Target, antibiotic biosynthesis monooxygenase from Dactylosporangium fulvum (the sequence may be one domain of it): MNSGEGGTVPSHTVRVIVYLRAAAGGAAALREAYRATDWAGGKVPGMLGCELLRDAEREDGYCVLSEWETLDAFRAWQLGPEHTARPSALRPFQDRRVAPHYRVFEPDPGD
Binder, a nanobody, as it stands at the outset: EVQLVESGGGLVQAGGSLRLSCVASGIILEDHLIAWYRQPPGNERDWVATIYLEYTKYADSVKGRFTVSRDNAKNTLYLQMNSLEPEDTATYYCWDYEDDIWGQGTLVTVSS

This is the structural model for those sequences.
């Protein structure tokens, strides 16, 4: 792209957190379900990354953290056929104590 | 128990209109990502449209002709289908993404 700009320019990335629990089938089953989720290693338009995280303080807590170029990119995928074409393998592990079971964040611009 | 019940299907001439309904029980529809799918005779189910909160998205083949809406007081989802074509002939289903629950479907037949 523009190599003369110097350094990385901050962007309006969006982070989506999907809250999960291992209680339905244990951690191994959750990890297998995550691998089965077809977020295809960056082939989703506008997705910058996706990873499974474990709650460091609660044994059964997990989440999927994904990062997106824009909110519009996330919503286009979320509502589109690639996301809705198959039941999510993670659905048995959704944390039912949280409603909605996911949240969307953007960087706080601060000062 | 989560249930979705579609209705409003029928026979209509090409160029006509129909409105389908999907009544939900056991969930609050507004809180769920819900999609309309259709299954043409002898074919696989095809995605038609999705609604979640105020967001909607449509398959290219129906964009501009079909509109999804939701009546939260009646916990009912609607699919308004205008300018119907014979290729729109299918059984139409609503689907709750979060619970992976399908309705029983309602048949739409568009005659030429």

Where do these two proteins meet? On the target, the site runs along helical residues R75, A76, Q78, L79, P81, H83 and T84, through loop residues G80 and P87, to R91 on a helix and Y102 on a strand. It mixes greasy patches with arginines and exposed backbone. The structures and the outcomes below are all computed: each ranking is read from a predicted complex, and nothing here is measured at the bench.

On the binder, numbered sequentially along the chain, L33 in CDR1 packs on Q78. The framework adds Y37, hydrogen-bonded to T84, and W47, against P81. In CDR2, T50 hydrogen-bonds to the backbone of L79, Y52 lies by R75, Q78 and Y102, Y55 by R75 and L79, and K57 reaches the backbone of A76. In CDR3, W95 meets T84 and P87, Y97 meets H83, D99 pairs with R96, and D100 pairs with R91.

Each trial changes the working design, the best so far, at one position.

## Trial 1: Y97R

Problem. Binder residue Y97 sits in CDR3. What happens if its aromatic ring gives way to arginine, which is long, flexible and positively charged?

Solution. Y97R ranks worse, so the working design keeps Y97. The tyrosine packs on target H83 and hydrogen-bonds to it, whereas the model cannot place R97 with any confidence. One possible reason is that a positive charge settles poorly here, with target arginines nearby.

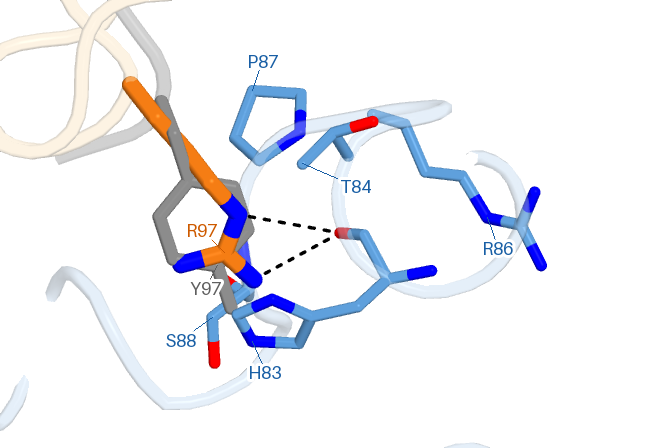
Y97R, with the old side chain in gray, the new one in orange and target residues H83, T84, R86, P87 and S88 in blue. In every panel, a dashed line is a polar contact in that particular model; some don't hold up in repeat predictions, and the text doesn't count them.

## Trial 2: W95Y

Problem. Also in CDR3, W95 is the bulkiest side chain available. Does a smaller aromatic with a hydroxyl, tyrosine, serve as well?

Solution. W95Y outperforms the working design in silico and is carried forward. Yet W95 packs on target T84 and P87, while Y95 only grazes them, and K57 loses its hydrogen bond to the backbone of A76. The contacts do not explain the gain; relief from tryptophan's bulk is a guess at most.

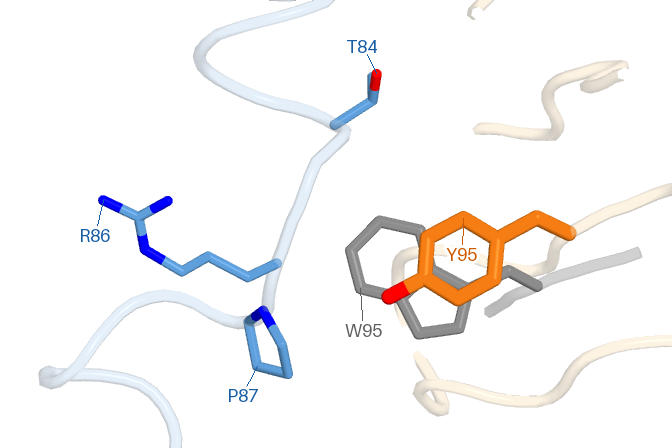
W95Y beside target residues T84, R86 and P87.

## Trial 3: K57S

Problem. K57, in CDR2, has a long side chain ending in a positive charge. Can short, neutral serine stand in for it?

Solution. Predicted binding is reduced, and K57 stays. The lysine lies along target A76, L79 and G80; S57 keeps only L79. Nearby, binder Y52 also loses its packing on target Y102. The likely reason is length: serine is too short to cover the same surface.

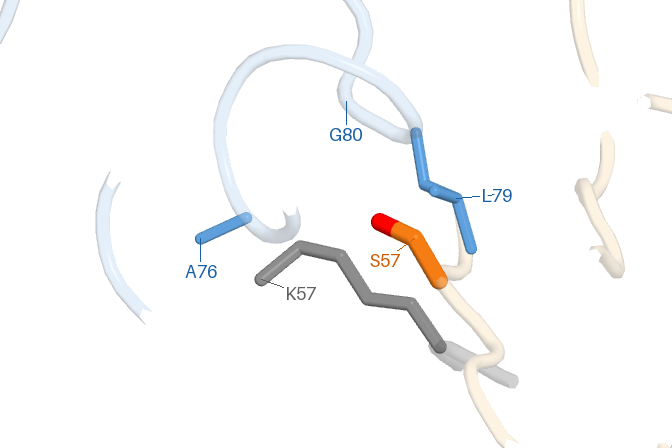
K57S beside target residues A76, L79 and G80.

## Trial 4: D99Y

Problem. D99 is an acidic residue in CDR3, in a region where the target shows arginines. What does a large, neutral tyrosine do in its place?

Solution. D99Y is expected to hurt binding, and D99 stays. In the working design the aspartate makes only a slight contact with target R91, and Y99 makes no steady contact at all. Other binder residues gain: W47 packs on G80, Y52 on R75, and K57 hydrogen-bonds to the backbone of A76. Those gains do not rescue the ranking, perhaps because a negative charge near target arginines is lost.

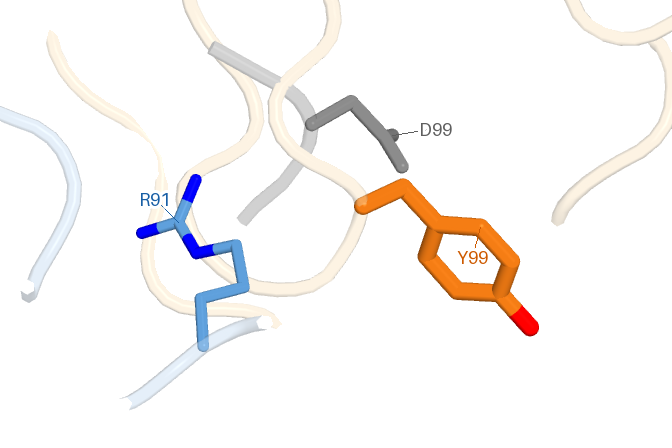
D99Y beside target residue R91.

## Trial 5: T50V

Problem. T50 sits in CDR2. Valine has nearly the same size and shape but carries a methyl group where threonine has its hydroxyl. Does that exchange matter?

Solution. It matters a great deal: T50V ranks far worse, and T50 stays. The threonine hydrogen-bonds to the backbone of target L79 and packs on that residue, while V50 comes with no trustworthy placement. As the two side chains are so alike in size, the missing hydroxyl is the natural suspect.

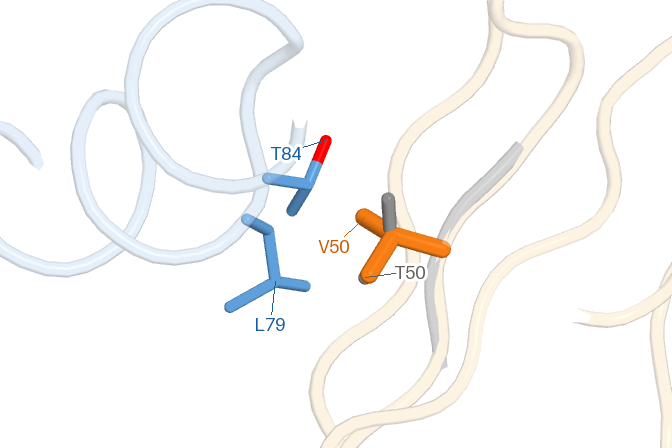
T50V laid onto the earlier design's pose, with target residues L79 and T84.

## Trial 6: Y95G

Problem. Position 95 now holds tyrosine, whose contacts with the target are light. Can the side chain be removed altogether, leaving glycine?

Solution. Y95G is predicted to impair binding severely, so Y95 stays. The tyrosine only skims target T84 and P87, but with G95 the model no longer settles on a dependable pose. Such light contacts do not account for so large a drop. Glycine's flexibility may loosen the CDR3 loop, though that is an inference.

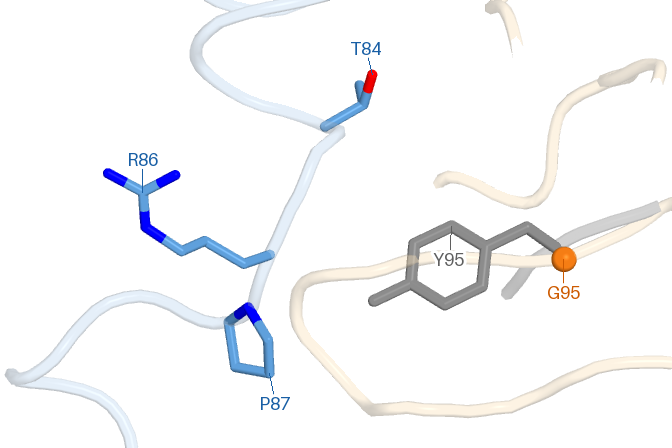
Y95G laid onto the earlier design's pose, with target residues T84, R86 and P87.

## Trial 7: D99W

Problem. Back to the acidic D99 in CDR3. What if the replacement is tryptophan, larger still than tyrosine and also uncharged?

Solution. D99W underperforms in silico by a wide margin, and D99 is retained. The slight contact with target R91 gives way to a complex the model cannot pin down. Like tyrosine, tryptophan removes the charge and adds bulk, so the two trials cannot say which change does more harm.

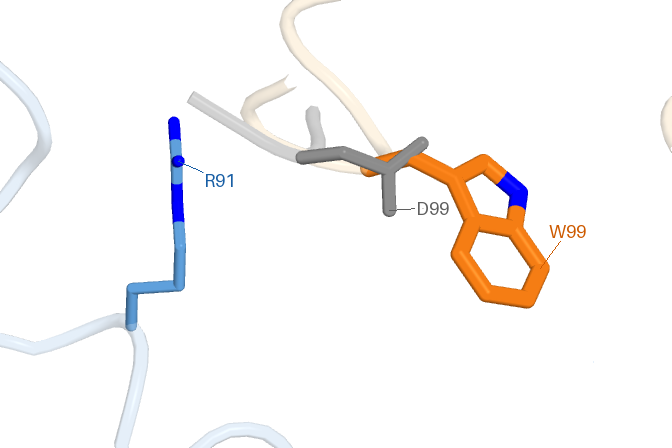
D99W beside target residue R91.

## Trial 8: Y97G

Problem. Y97 in CDR3 returns, this time cut back to glycine. How much does its side chain contribute?

Solution. Predicted binding is essentially unchanged, and the working design keeps Y97. That is surprising on the contacts alone. Y97 packs on target H83 and T84, and its side chain hydrogen-bonds to H83 and to the backbone of S88, while its own backbone bonds to R91. G97 has no steady contact with the target. Apparently this tyrosine's contacts count for little in the prediction.

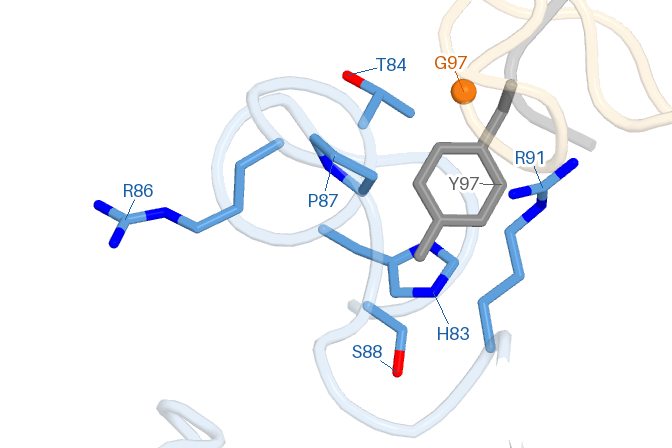
Y97G beside target residues H83, T84, R86, P87, S88 and R91.

## Trial 9: D100H

Problem. D100 closes the contacting stretch of CDR3. Can histidine, a ring that can still hydrogen-bond, replace its negative charge?

Solution. D100H ranks about level with the working design, which keeps D100. The aspartate packs on target P87; H100 does too, and adds packing and a hydrogen bond with R91. The new contacts bring no predicted gain, perhaps because they merely offset the loss of an acid near a positive arginine.

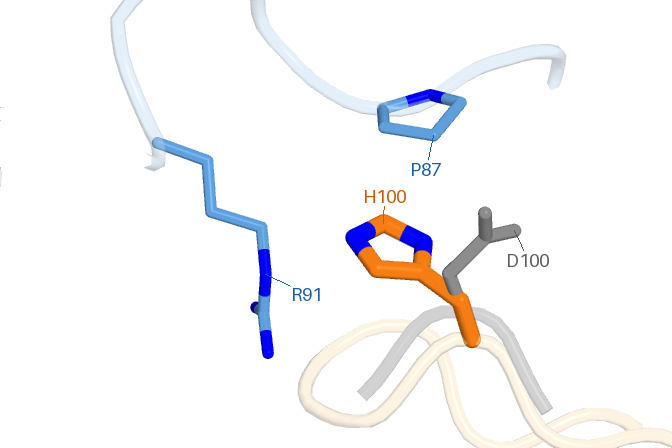
D100H beside target residues P87 and R91.

## Trial 10: Y97R

Problem. This is the substitution from the first trial, but the neighbour at position 95 is now tyrosine instead of tryptophan. Does arginine at position 97 fare as it did before?

Solution. It does not: this time Y97R ranks better, and R97 joins the working design. The tyrosine's links to target S88 and R91 go. In exchange, the side chain of binder R97 hydrogen-bonds to H83 and to the backbone of H83 and R86, and packs on H83, T84 and P87. Binder L33 also gains packing on T84. Arginine's length and hydrogen-bonding capacity suit this stretch, and the smaller Y95 probably leaves it room.

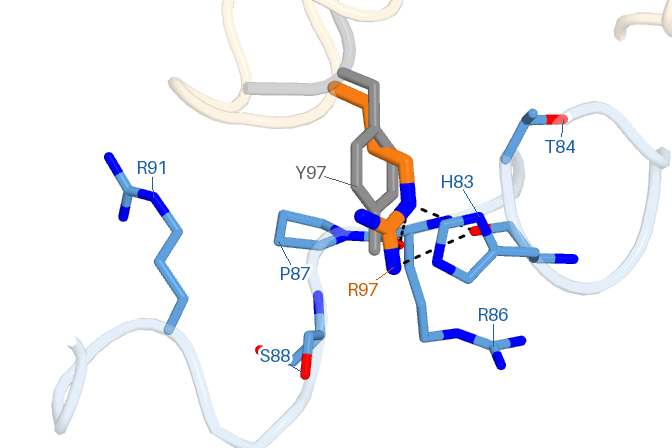
Y97R beside target residues H83, T84, R86, P87, S88 and R91.

## Trial 11: Y52N

Problem. Y52 is a large aromatic in CDR2. Would asparagine, small and polar, do the same job?

Solution. Y52N leaves predicted binding about where it was, and Y52 stays. The tyrosine packs on target R75, Q78 and Y102 and hydrogen-bonds to Y102; N52 hydrogen-bonds to Q78 and Y102 instead. Around it, T50 gains a hydrogen bond to T84, while Y55 loses packing on L79 and K57 on G80. Polar gains seem to balance the lost packing.

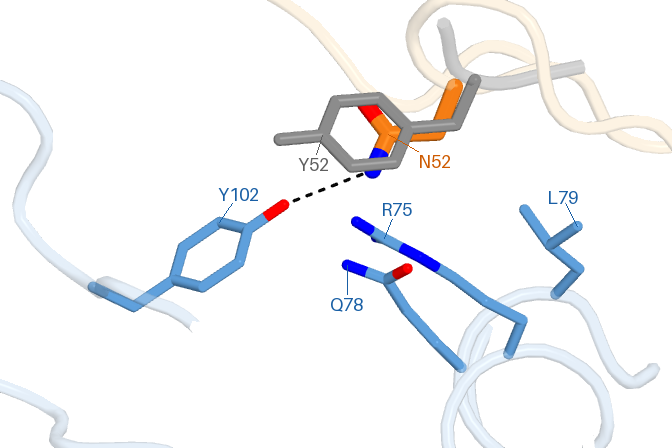
Y52N beside target residues R75, Q78, L79 and Y102.

## Trial 12: K57T

Problem. K57 in CDR2 is tested again, now against threonine, which is short and neutral like serine but has an extra methyl group. Is that enough?

Solution. K57T ranks worse, and the lysine remains. K57 packs on target L79 and G80, and T57 holds on to L79 alone. Elsewhere Y52 gains packing on L79, and D99 forms a salt bridge with R91, yet neither makes up the difference. As with serine, lost reach is the simplest reading.

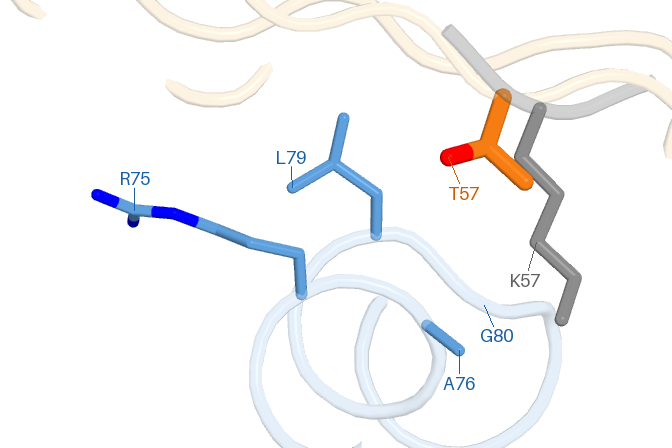
K57T beside target residues R75, A76, L79 and G80.

## Trial 13: Y52F

Problem. Phenylalanine keeps the ring of Y52 and drops only the hydroxyl. Is that hydroxyl needed?

Solution. Hardly, it seems: predicted binding stays about the same, and the working design keeps Y52. F52 still packs on target Q78 and Y102 but gives up R75 and the hydrogen bond to Y102. That bond therefore appears to add little.

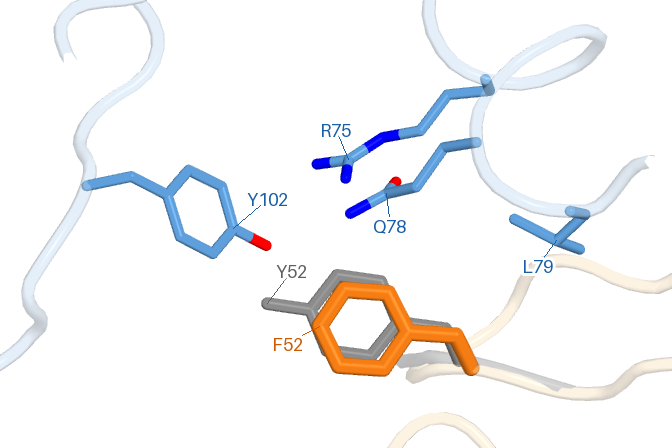
Y52F beside target residues R75, Q78, L79 and Y102.

## Trial 14: L33P

Problem. L33 is a flexible, greasy residue in CDR1. Proline is also non-polar, but its ring locks the backbone. Can it take over?

Solution. L33P is expected to hurt binding badly, and L33 stays. The leucine packs on target Q78 and T84, whereas P33 leaves the model without a pose it can trust. Proline's rigidity probably disturbs the loop, and its smaller side chain offers less to pack.

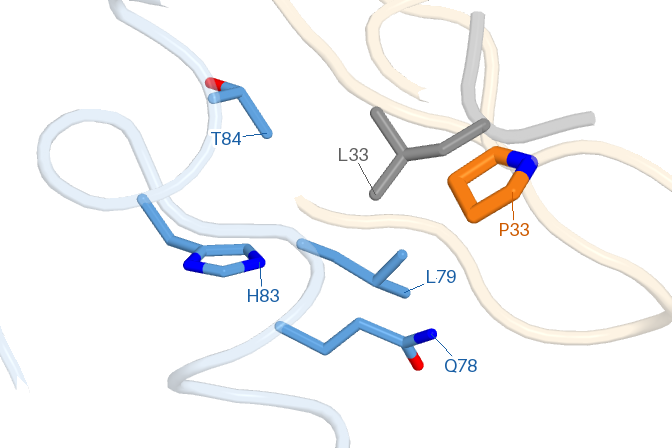
L33P beside target residues Q78, L79, H83 and T84.

## Trial 15: Y52V

Problem. Position 52 in CDR2 comes up once more. What if the aromatic is replaced by valine, compact and purely greasy?

Solution. Y52V is predicted to improve binding, and V52 enters the working design. The tyrosine's contacts with target R75, Q78 and Y102 all disappear, and V52 packs on L79 instead. A small non-polar side chain against a greasy leucine is a plausible match.

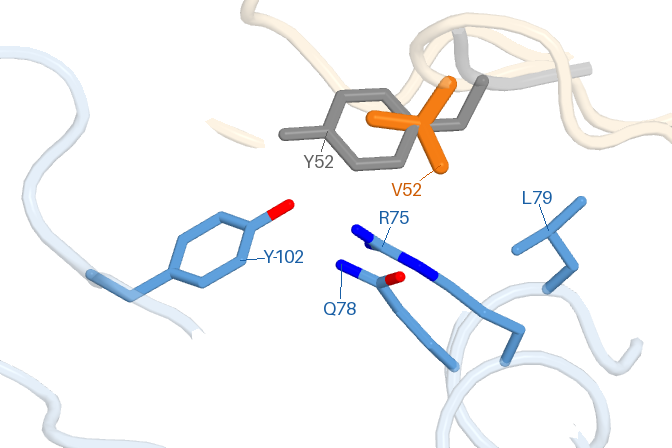
Y52V beside target residues R75, Q78, L79 and Y102.

## Trial 16: V52S

Problem. Serine is close to valine in size but polar. Is it smallness that position 52 needs, or greasiness?

Solution. V52S ranks worse, and V52 stays. Packing on target L79 is exchanged for a hydrogen bond to Y102. Binder Y37 also loses its hydrogen bond to the backbone of T84, and Y55 its packing on L79. Since the sizes are similar, non-polar character looks like the part that helps.

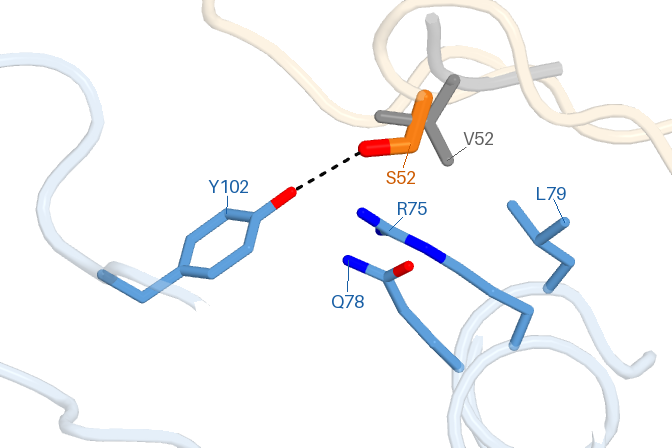
V52S beside target residues R75, Q78, L79 and Y102.

## The overall best

The best design overall carries W95Y, Y97R and Y52V, and it ranks far better than the starting nanobody, with a confident predicted interface. Its sequence: EVQLVESGGGLVQAGGSLRLSCVASGIILEDHLIAWYRQPPGNERDWVATIVLEYTKYADSVKGRFTVSRDNAKNTLYLQMNSLEPEDTATYYCYDREDDIWGQGTLVTVSS

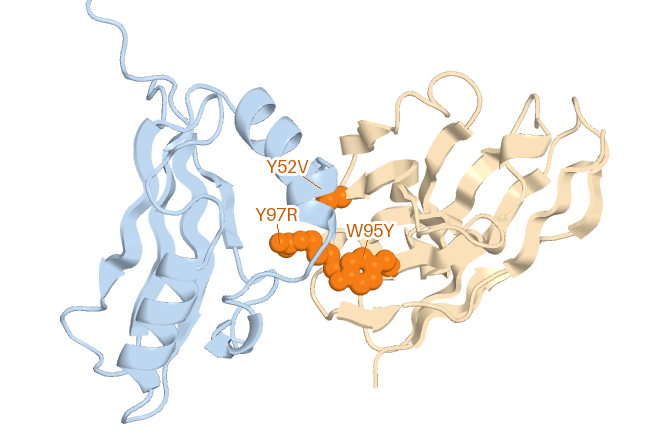
The whole final complex, with the target in pale blue, the binder in pale orange and the side chains that differ from the start as orange spheres.

## What this target wants from a binder

The predictions favor a CDR2 that grips the helix around target L79. Position 50 wants threonine, whose hydroxyl reaches the backbone of L79; valine is to be avoided. Position 52 does best with small, non-polar valine, while tyrosine, phenylalanine and asparagine rank level with one another, and serine falls behind valine. Position 57 wants the long lysine, since serine and threonine both fall short.

In CDR1, position 33 favors leucine over rigid proline. In CDR3, position 95 favors tyrosine: tryptophan ranks lower and glycine much lower, though the contacts do not say why. Position 97 depends on its neighbour, as arginine helps beside Y95 but not beside W95. Position 99 is best left acidic near the target's arginines, with large aromatics avoided, while position 100 accepts aspartate or histidine equally. Y37, W47 and Y55 also touch the target, but they are never varied, so their importance remains open.

The broader lesson is that more contacts do not guarantee a better ranking. What the predictions reward here is matched chemistry: a hydroxyl or arginine where the target offers backbone, a greasy side chain against L79, and an acid near the arginines.